The starting design is a 66-residue minibinder whose two helices lie against tubulin-specific chaperone A from the Parcubacteria group. All structures and binding effects here are computed, not measured.

Target sequence: MTKRLKYAKLNTDRHTTVLSRFQEEQMEKQTKKMAATQVEIDAKKAEHDEVLLCIDQVAKFKPQSAPSKQKQDEILSQLQNKCGTIGKNFDELRTRLELETLDMLAGADTDFVEETPADALRNAS

Starting design: MSKSDSDSALEALLRAIDRLARLMRRSGRNGGSGSDDADTTESLIESMEELMADFRRDDEEDEEDD

The binder's first helix runs along the target from F61 past Q57 and C54 to E47, with binder R19 forming a salt bridge to target E50. The second lays L44, M48 and L51 against target I75, rests F55 on target F61, and pairs acidic side chains with target K71 and K82. Each trial mutates the baseline, the best design so far.

Is binding to the target worse or better with L20Y and T41D?

Prediction: worse. Binder L20 packs against target C54 and L79, whereas tyrosine keeps C54 and trades L79 for V51. D41 turns a hydrogen bond with target K82 into a salt bridge, but binder D37 loses its own bridge to that lysine. The ring may fit poorly, or the acids may compete. The baseline stays.

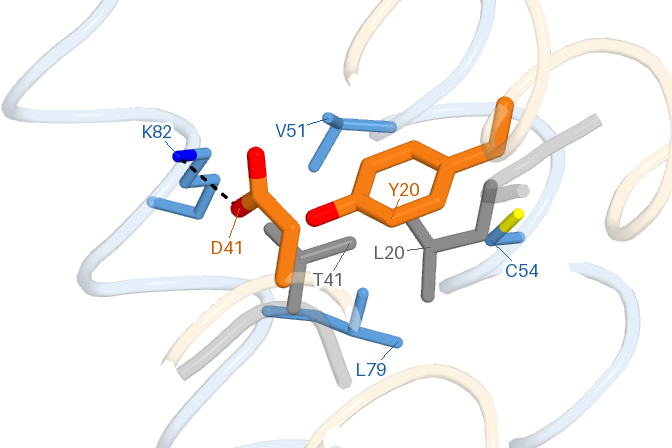
L20Y and T41D beside target V51, C54, L79 and K82, with old side chains gray, new ones orange and target residues blue. Throughout, dashed lines are the polar contacts of just the one model drawn; only those that persist from model to model count as bonds in the text.

Relative to the baseline, is the L23E variant a tighter or a looser binder?

Prediction: looser. Binder L23 rests against target E47, and with glutamate there the model cannot place the binder reliably. Repulsion between the two acids is a likely cause.

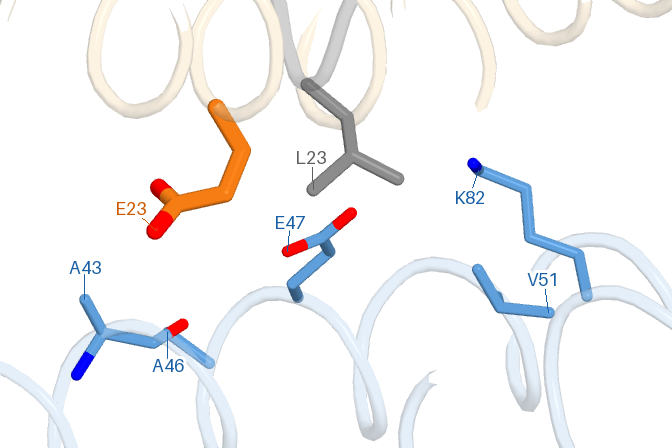
L23E with target A43, A46, E47, V51 and K82.

Should we expect L10F, L44F and F55Y to boost binding?

Prediction: no, expect a steep decline. Binder L10 has no consistent contact, but L44 sits against target I75, Q78 and L79, and F55 against target F61. The variant has no dependable binding pose. Extra bulk may crowd the interface, though no single mutation can be blamed.

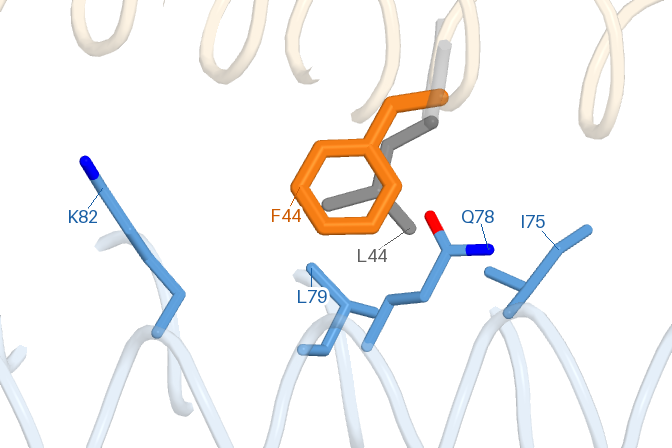
L44F with target I75, Q78, L79 and K82.

Would the L44I variant bind less well than the baseline?

Prediction: no, about as well. Isoleucine keeps target Q78 and L79 and exchanges I75 for K82, while the first helix loses a little packing. This spot seems to accept a reshaped hydrophobic side chain of the same size. With no gain, leucine stays.

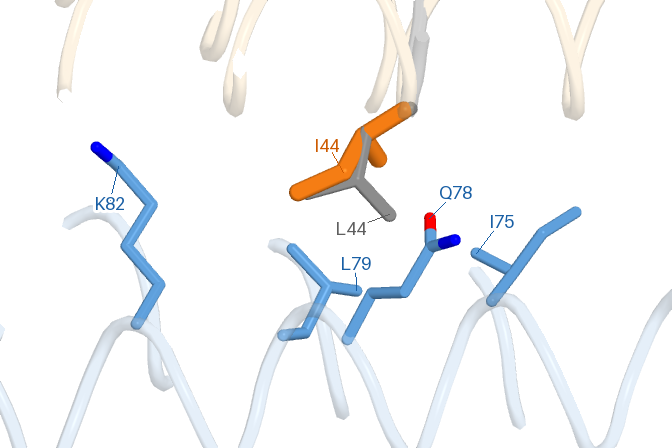
L44I with target I75, Q78, L79 and K82.

Do L20F, L44A and F55M make binding worse or better?

Prediction: much worse. The original residues cover target C54, L79, I75 and F61, and the variant finds no convincing pose. All three replacements are nonpolar, which suggests that shape matters as well as greasiness: one adds bulk, one leaves a gap and one removes a ring.

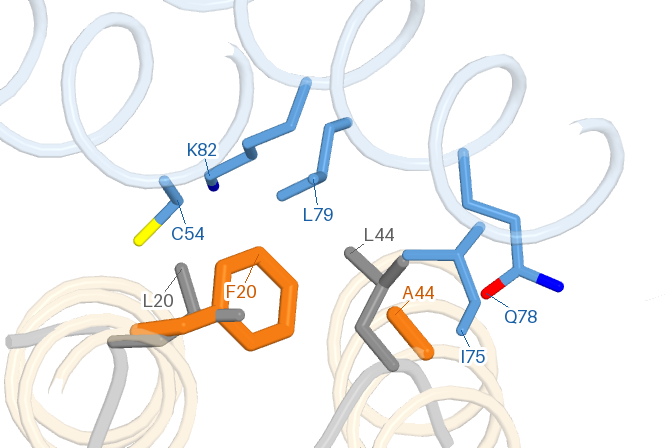
L20F and L44A with target C54, I75, Q78, L79 and K82.

Is a binder with L10K, A16E and E50R tighter or looser than the baseline?

Prediction: looser. Its placement becomes uncertain. Binder A16 lies against target C54 and Q57, where a long, charged side chain may not fit. E50R also turns the binder's salt bridge partner for target K71 into a like charge. Either could hurt, and L10K's share is unknown.

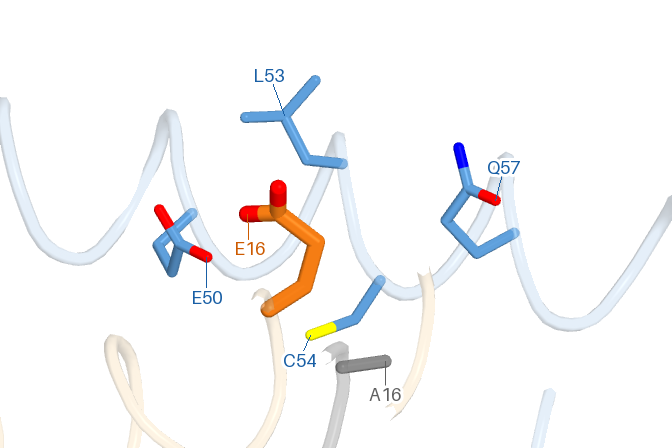
A16E with target E50, L53, C54 and Q57.

Are L51K and F55H likely to boost binding?

Prediction: no, a large decline is likely. Binder L51 nestles among target F61, S68, Q72 and I75, with F55 also on F61. No reliable pose emerges, plausibly because a charge and a more polar ring make poor cover for this hydrophobic patch.

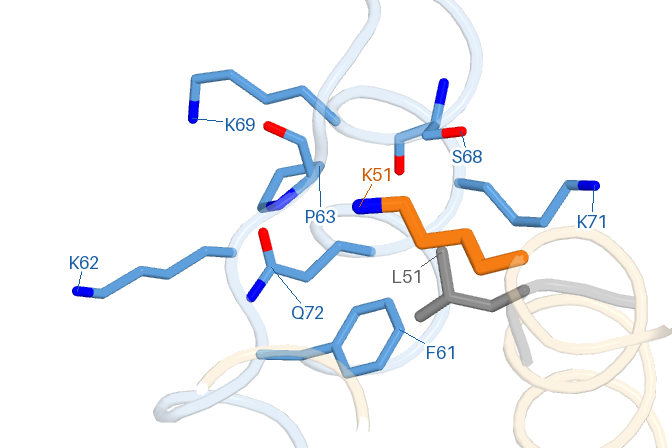
L51K, overlaid on the baseline's pose, with target F61, K62, P63, S68, K69, K71 and Q72.

Would a variant with L51N and F55K bind less well than the baseline?

Prediction: yes, far less well. The same two binder positions turn polar, this time with the charge at 55, and the model again cannot settle on a complex. Target F61 and I75 appear to need nonpolar partners.

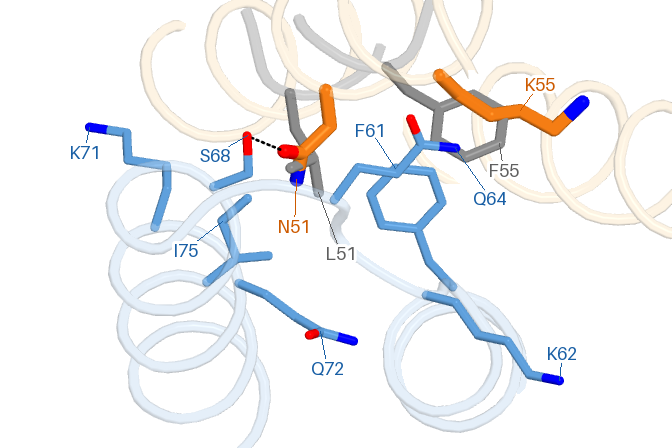
L51N and F55K with target F61, K62, Q64, S68, K71, Q72 and I75.

Is binding worse or better with S27D, L51I and D58N?

Prediction: much worse. The pose is again uncertain. S27D puts an acid where serine grazes target E47, and D58N removes a charge beside target Q64. L51I stays hydrophobic but branches closer to the backbone, which may spoil the fit against target F61 and I75. These effects cannot be separated.

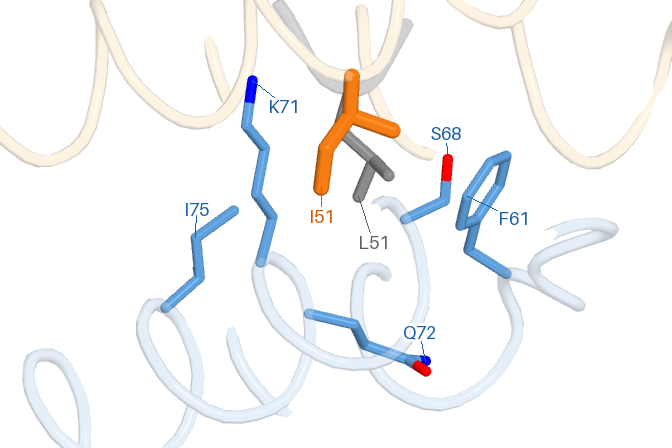
L51I with target F61, S68, K71, Q72 and I75.

Do A12N, R15G and M48L give a tighter or a looser binder?

Prediction: tighter. N12 packs on target Q57 as alanine did, and L48 keeps methionine's contact with target I75. G15 only brushes Q57, where arginine had no lasting contact. Nearby, binder R19 gains a hydrogen bond to Q57 and binder R22 a salt bridge to target E50, although L51 loses target Q72. The benefit may be indirect, and all three mutations enter the baseline together.

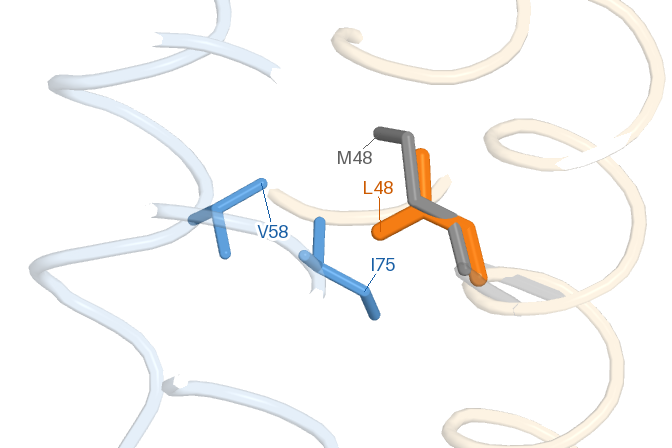
M48L with target V58 and I75.

Should we expect a boost from R26S?

Prediction: no, expect no change. Neither arginine nor serine at binder position 26 holds a steady contact with the target here, so there seems little to lose or gain. Arginine stays.

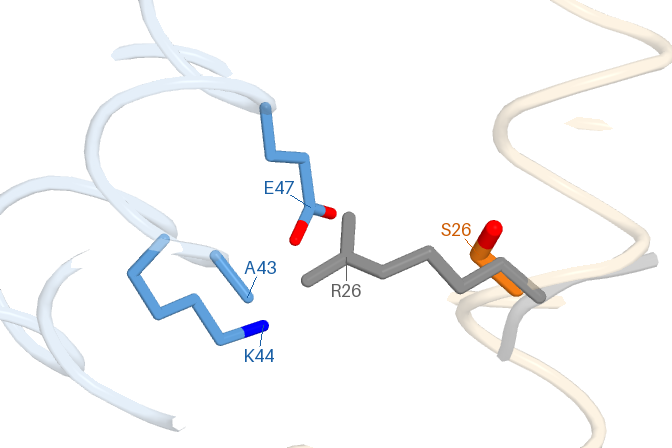
R26S with target A43, K44 and E47.

Would G15D and S43D leave the design binding less well than the baseline?

Prediction: no, about as well. D15 skims target Q57 as glycine does, and D43 gives up serine's faint contact with target Q78. Binder L13 picks up target V58, while R19 loses its hydrogen bond to Q57. Both mutated positions look peripheral, and neither change is kept.

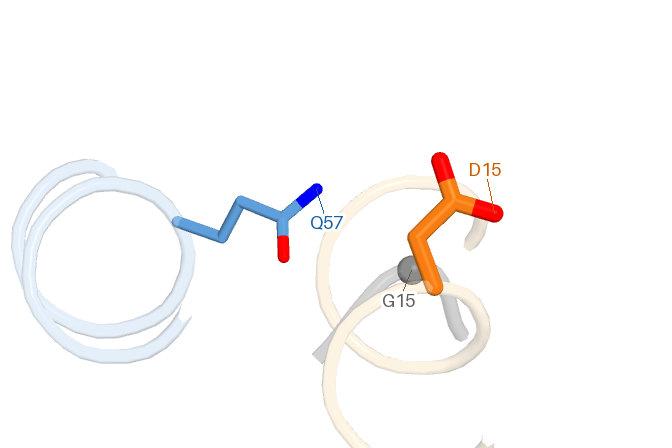
G15D with target Q57.

Does A9N make binding worse or better?

Prediction: better. Alanine simply packs on target F61. Asparagine keeps that contact, reaches target K62 and hydrogen-bonds to its backbone, while binder D5 gains a salt bridge to the same lysine. A loop can leave backbone groups free for a partner, and the short amide seems well placed to use one. A9N joins the baseline.

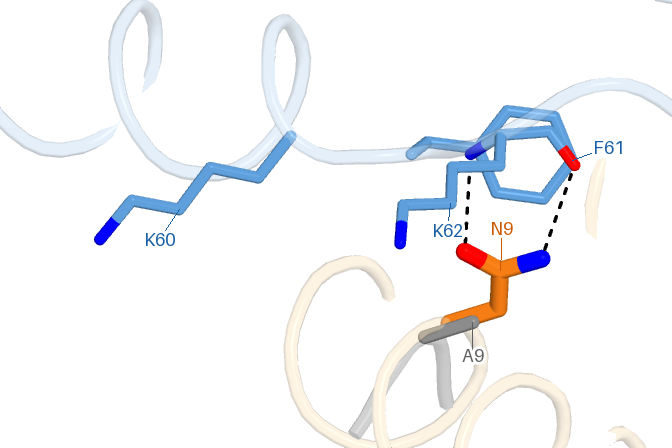
A9N with target K60, F61 and K62.

Compared with the baseline, is the variant with G15R and L51E tighter or looser?

Prediction: far looser. The model finds no trustworthy pose. G15R restores the starting residue at the interface's edge, so suspicion falls mainly on L51E. It puts a charge where leucine packs against target F61, S68, K71 and I75, a cost the nearby lysine may not offset.

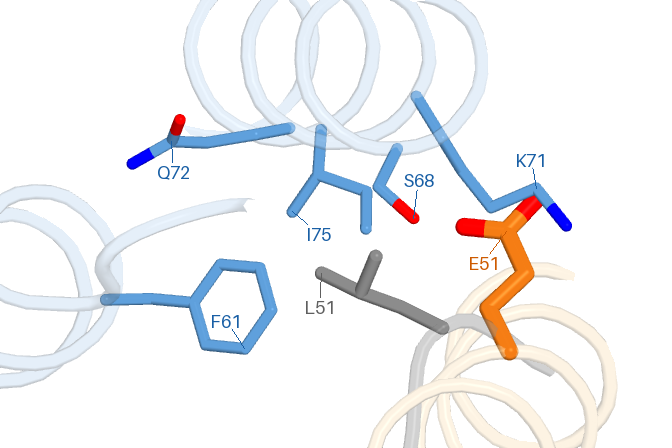
L51E, overlaid on the baseline's pose, with target F61, S68, K71, Q72 and I75.

Can we expect A16V and S47P to boost binding?

Prediction: no, expect a large drop. Binder A16 has a backbone hydrogen bond to target Q57, whereas valine packs on C54, Q57 and V58. P47 touches target I75 as serine did. However, binder D5 and N9 lose contacts with target K62, and R19 loses its bond to Q57. Valine may wedge the chains apart, or proline may distort the second helix.

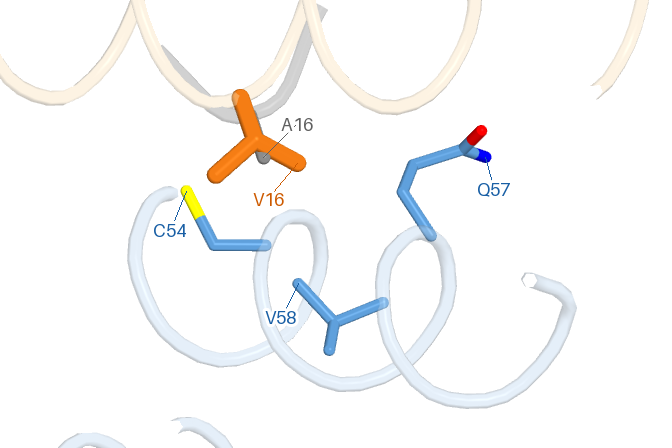
A16V with target C54, Q57 and V58.

Would the variant with R19F, L20I and T41S bind less well than the baseline?

Prediction: yes, far less well. I20 still touches target C54, and S41 still hydrogen-bonds to target K82. F19 packs on target L53, C54 and Q57 but cannot reproduce arginine's salt bridge to target E50 or its hydrogen bond to Q57. Binder D5, N12 and A16 lose contacts too. Removing the arginine is the likeliest cause, though it is not tested alone.

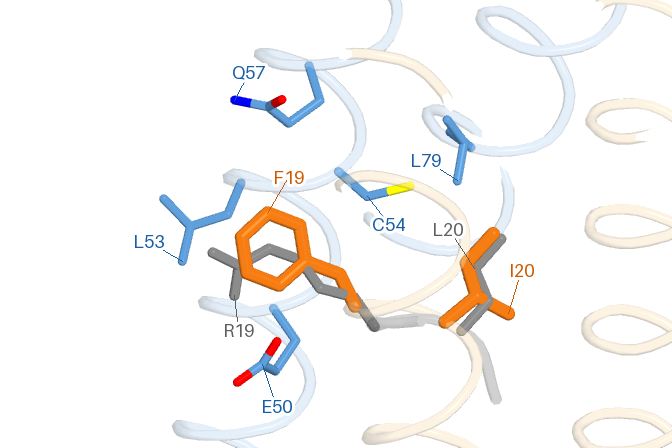
R19F and L20I with target E50, L53, C54, Q57 and L79.

Is binding worse or better with L23I and L44Y?

Prediction: worse. I23 keeps leucine's contacts with target E47 and E50. Y44 retains target Q78 and L79, adds K82 and hydrogen-bonds to the Q78 backbone. Yet binder D5 and D37 lose their salt bridges to target K62 and K82, so accommodating the ring may cost more than it earns.

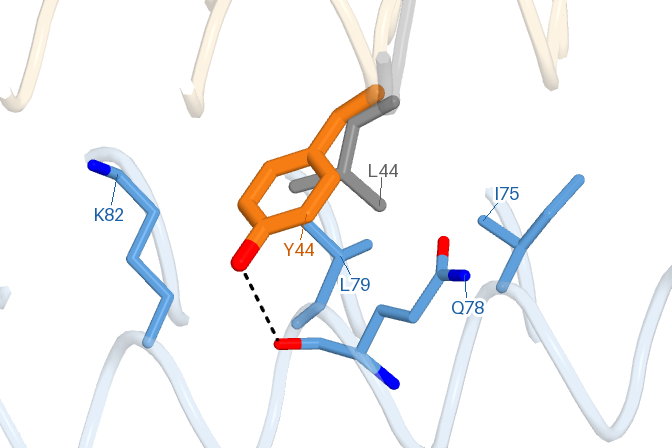
L44Y with target I75, Q78, L79 and K82.

Do S27E and D58E make the binder tighter or looser?

Prediction: tighter. Binder S27 has no stable contact, but E27 forms a salt bridge with target K82. Binder D37 trades its own bridge to K82 for a backbone hydrogen bond and no longer sits close to the like charge of target E47. At the other end, D58 only grazes target Q64, S65 and S68, while E58 hydrogen-bonds to both serines. Glutamate's reach plausibly helps at either site, and both mutations are carried forward.

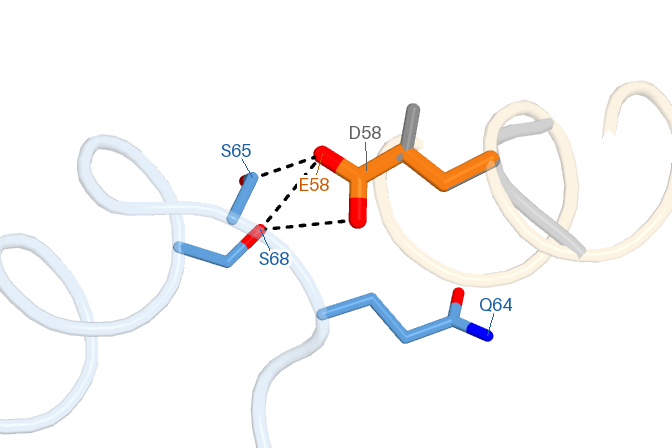
D58E with target Q64, S65 and S68.

Should we expect D5Y, N9Q and L23M to boost binding?

Prediction: no, expect a decline. Q9 preserves asparagine's contacts with target F61 and K62, but Y5 replaces the salt bridge to K62 with a glancing touch. M23 shifts from target E47 and K82 to E50 and V51, and binder R22 loses its bridge to target E50. The missing charge pairs may explain the drop. The baseline stands.

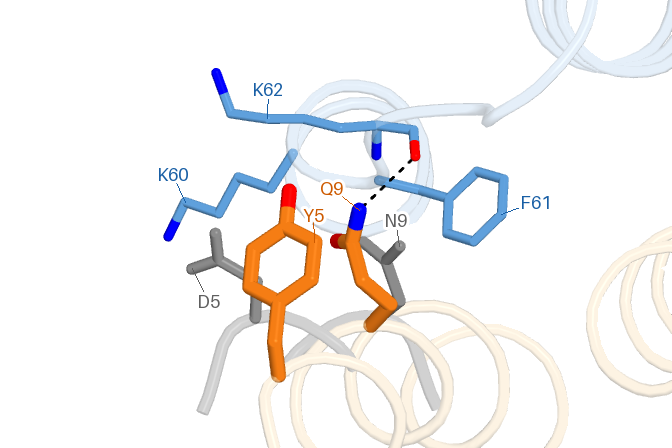
N9Q and D5Y with target K60, F61 and K62.

The best design overall carries A9N, A12N, R15G, S27E, M48L and D58E, and is predicted to bind far better than the start.

Final design: MSKSDSDSNLENLLGAIDRLARLMRREGRNGGSGSDDADTTESLIESLEELMADFRREDEEDEEDD

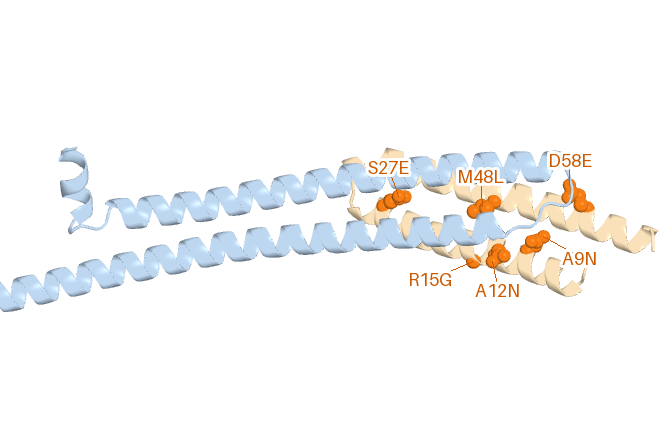
The whole final complex, with the target pale blue, the binder pale orange and side chains that differ from the start as orange spheres.

Against this target, the predictions favor a closely fitted hydrophobic center. Binder L13, L51 and F55 cover target F61, while L20, L44, L48 and L51 spread across target C54, L79 and I75. Position 44 accepts leucine or isoleucine, and position 16 does best as alanine.

Around that center, they favor polar side chains that reach a specific partner. Binder N9 meets the backbone of target K62, R19 and R22 pair with target E50, and E58 bonds to target S65 and S68. Acids at binder positions 5, 27 and 50 answer target K62, K82 and K71.

They disfavor an acid at binder position 23, beside target E47. On the less direct evidence of combined mutations, they also argue against replacing R19, L51 or F55, putting aromatic rings at 20 or 44, enlarging A16, or placing proline in the second helix.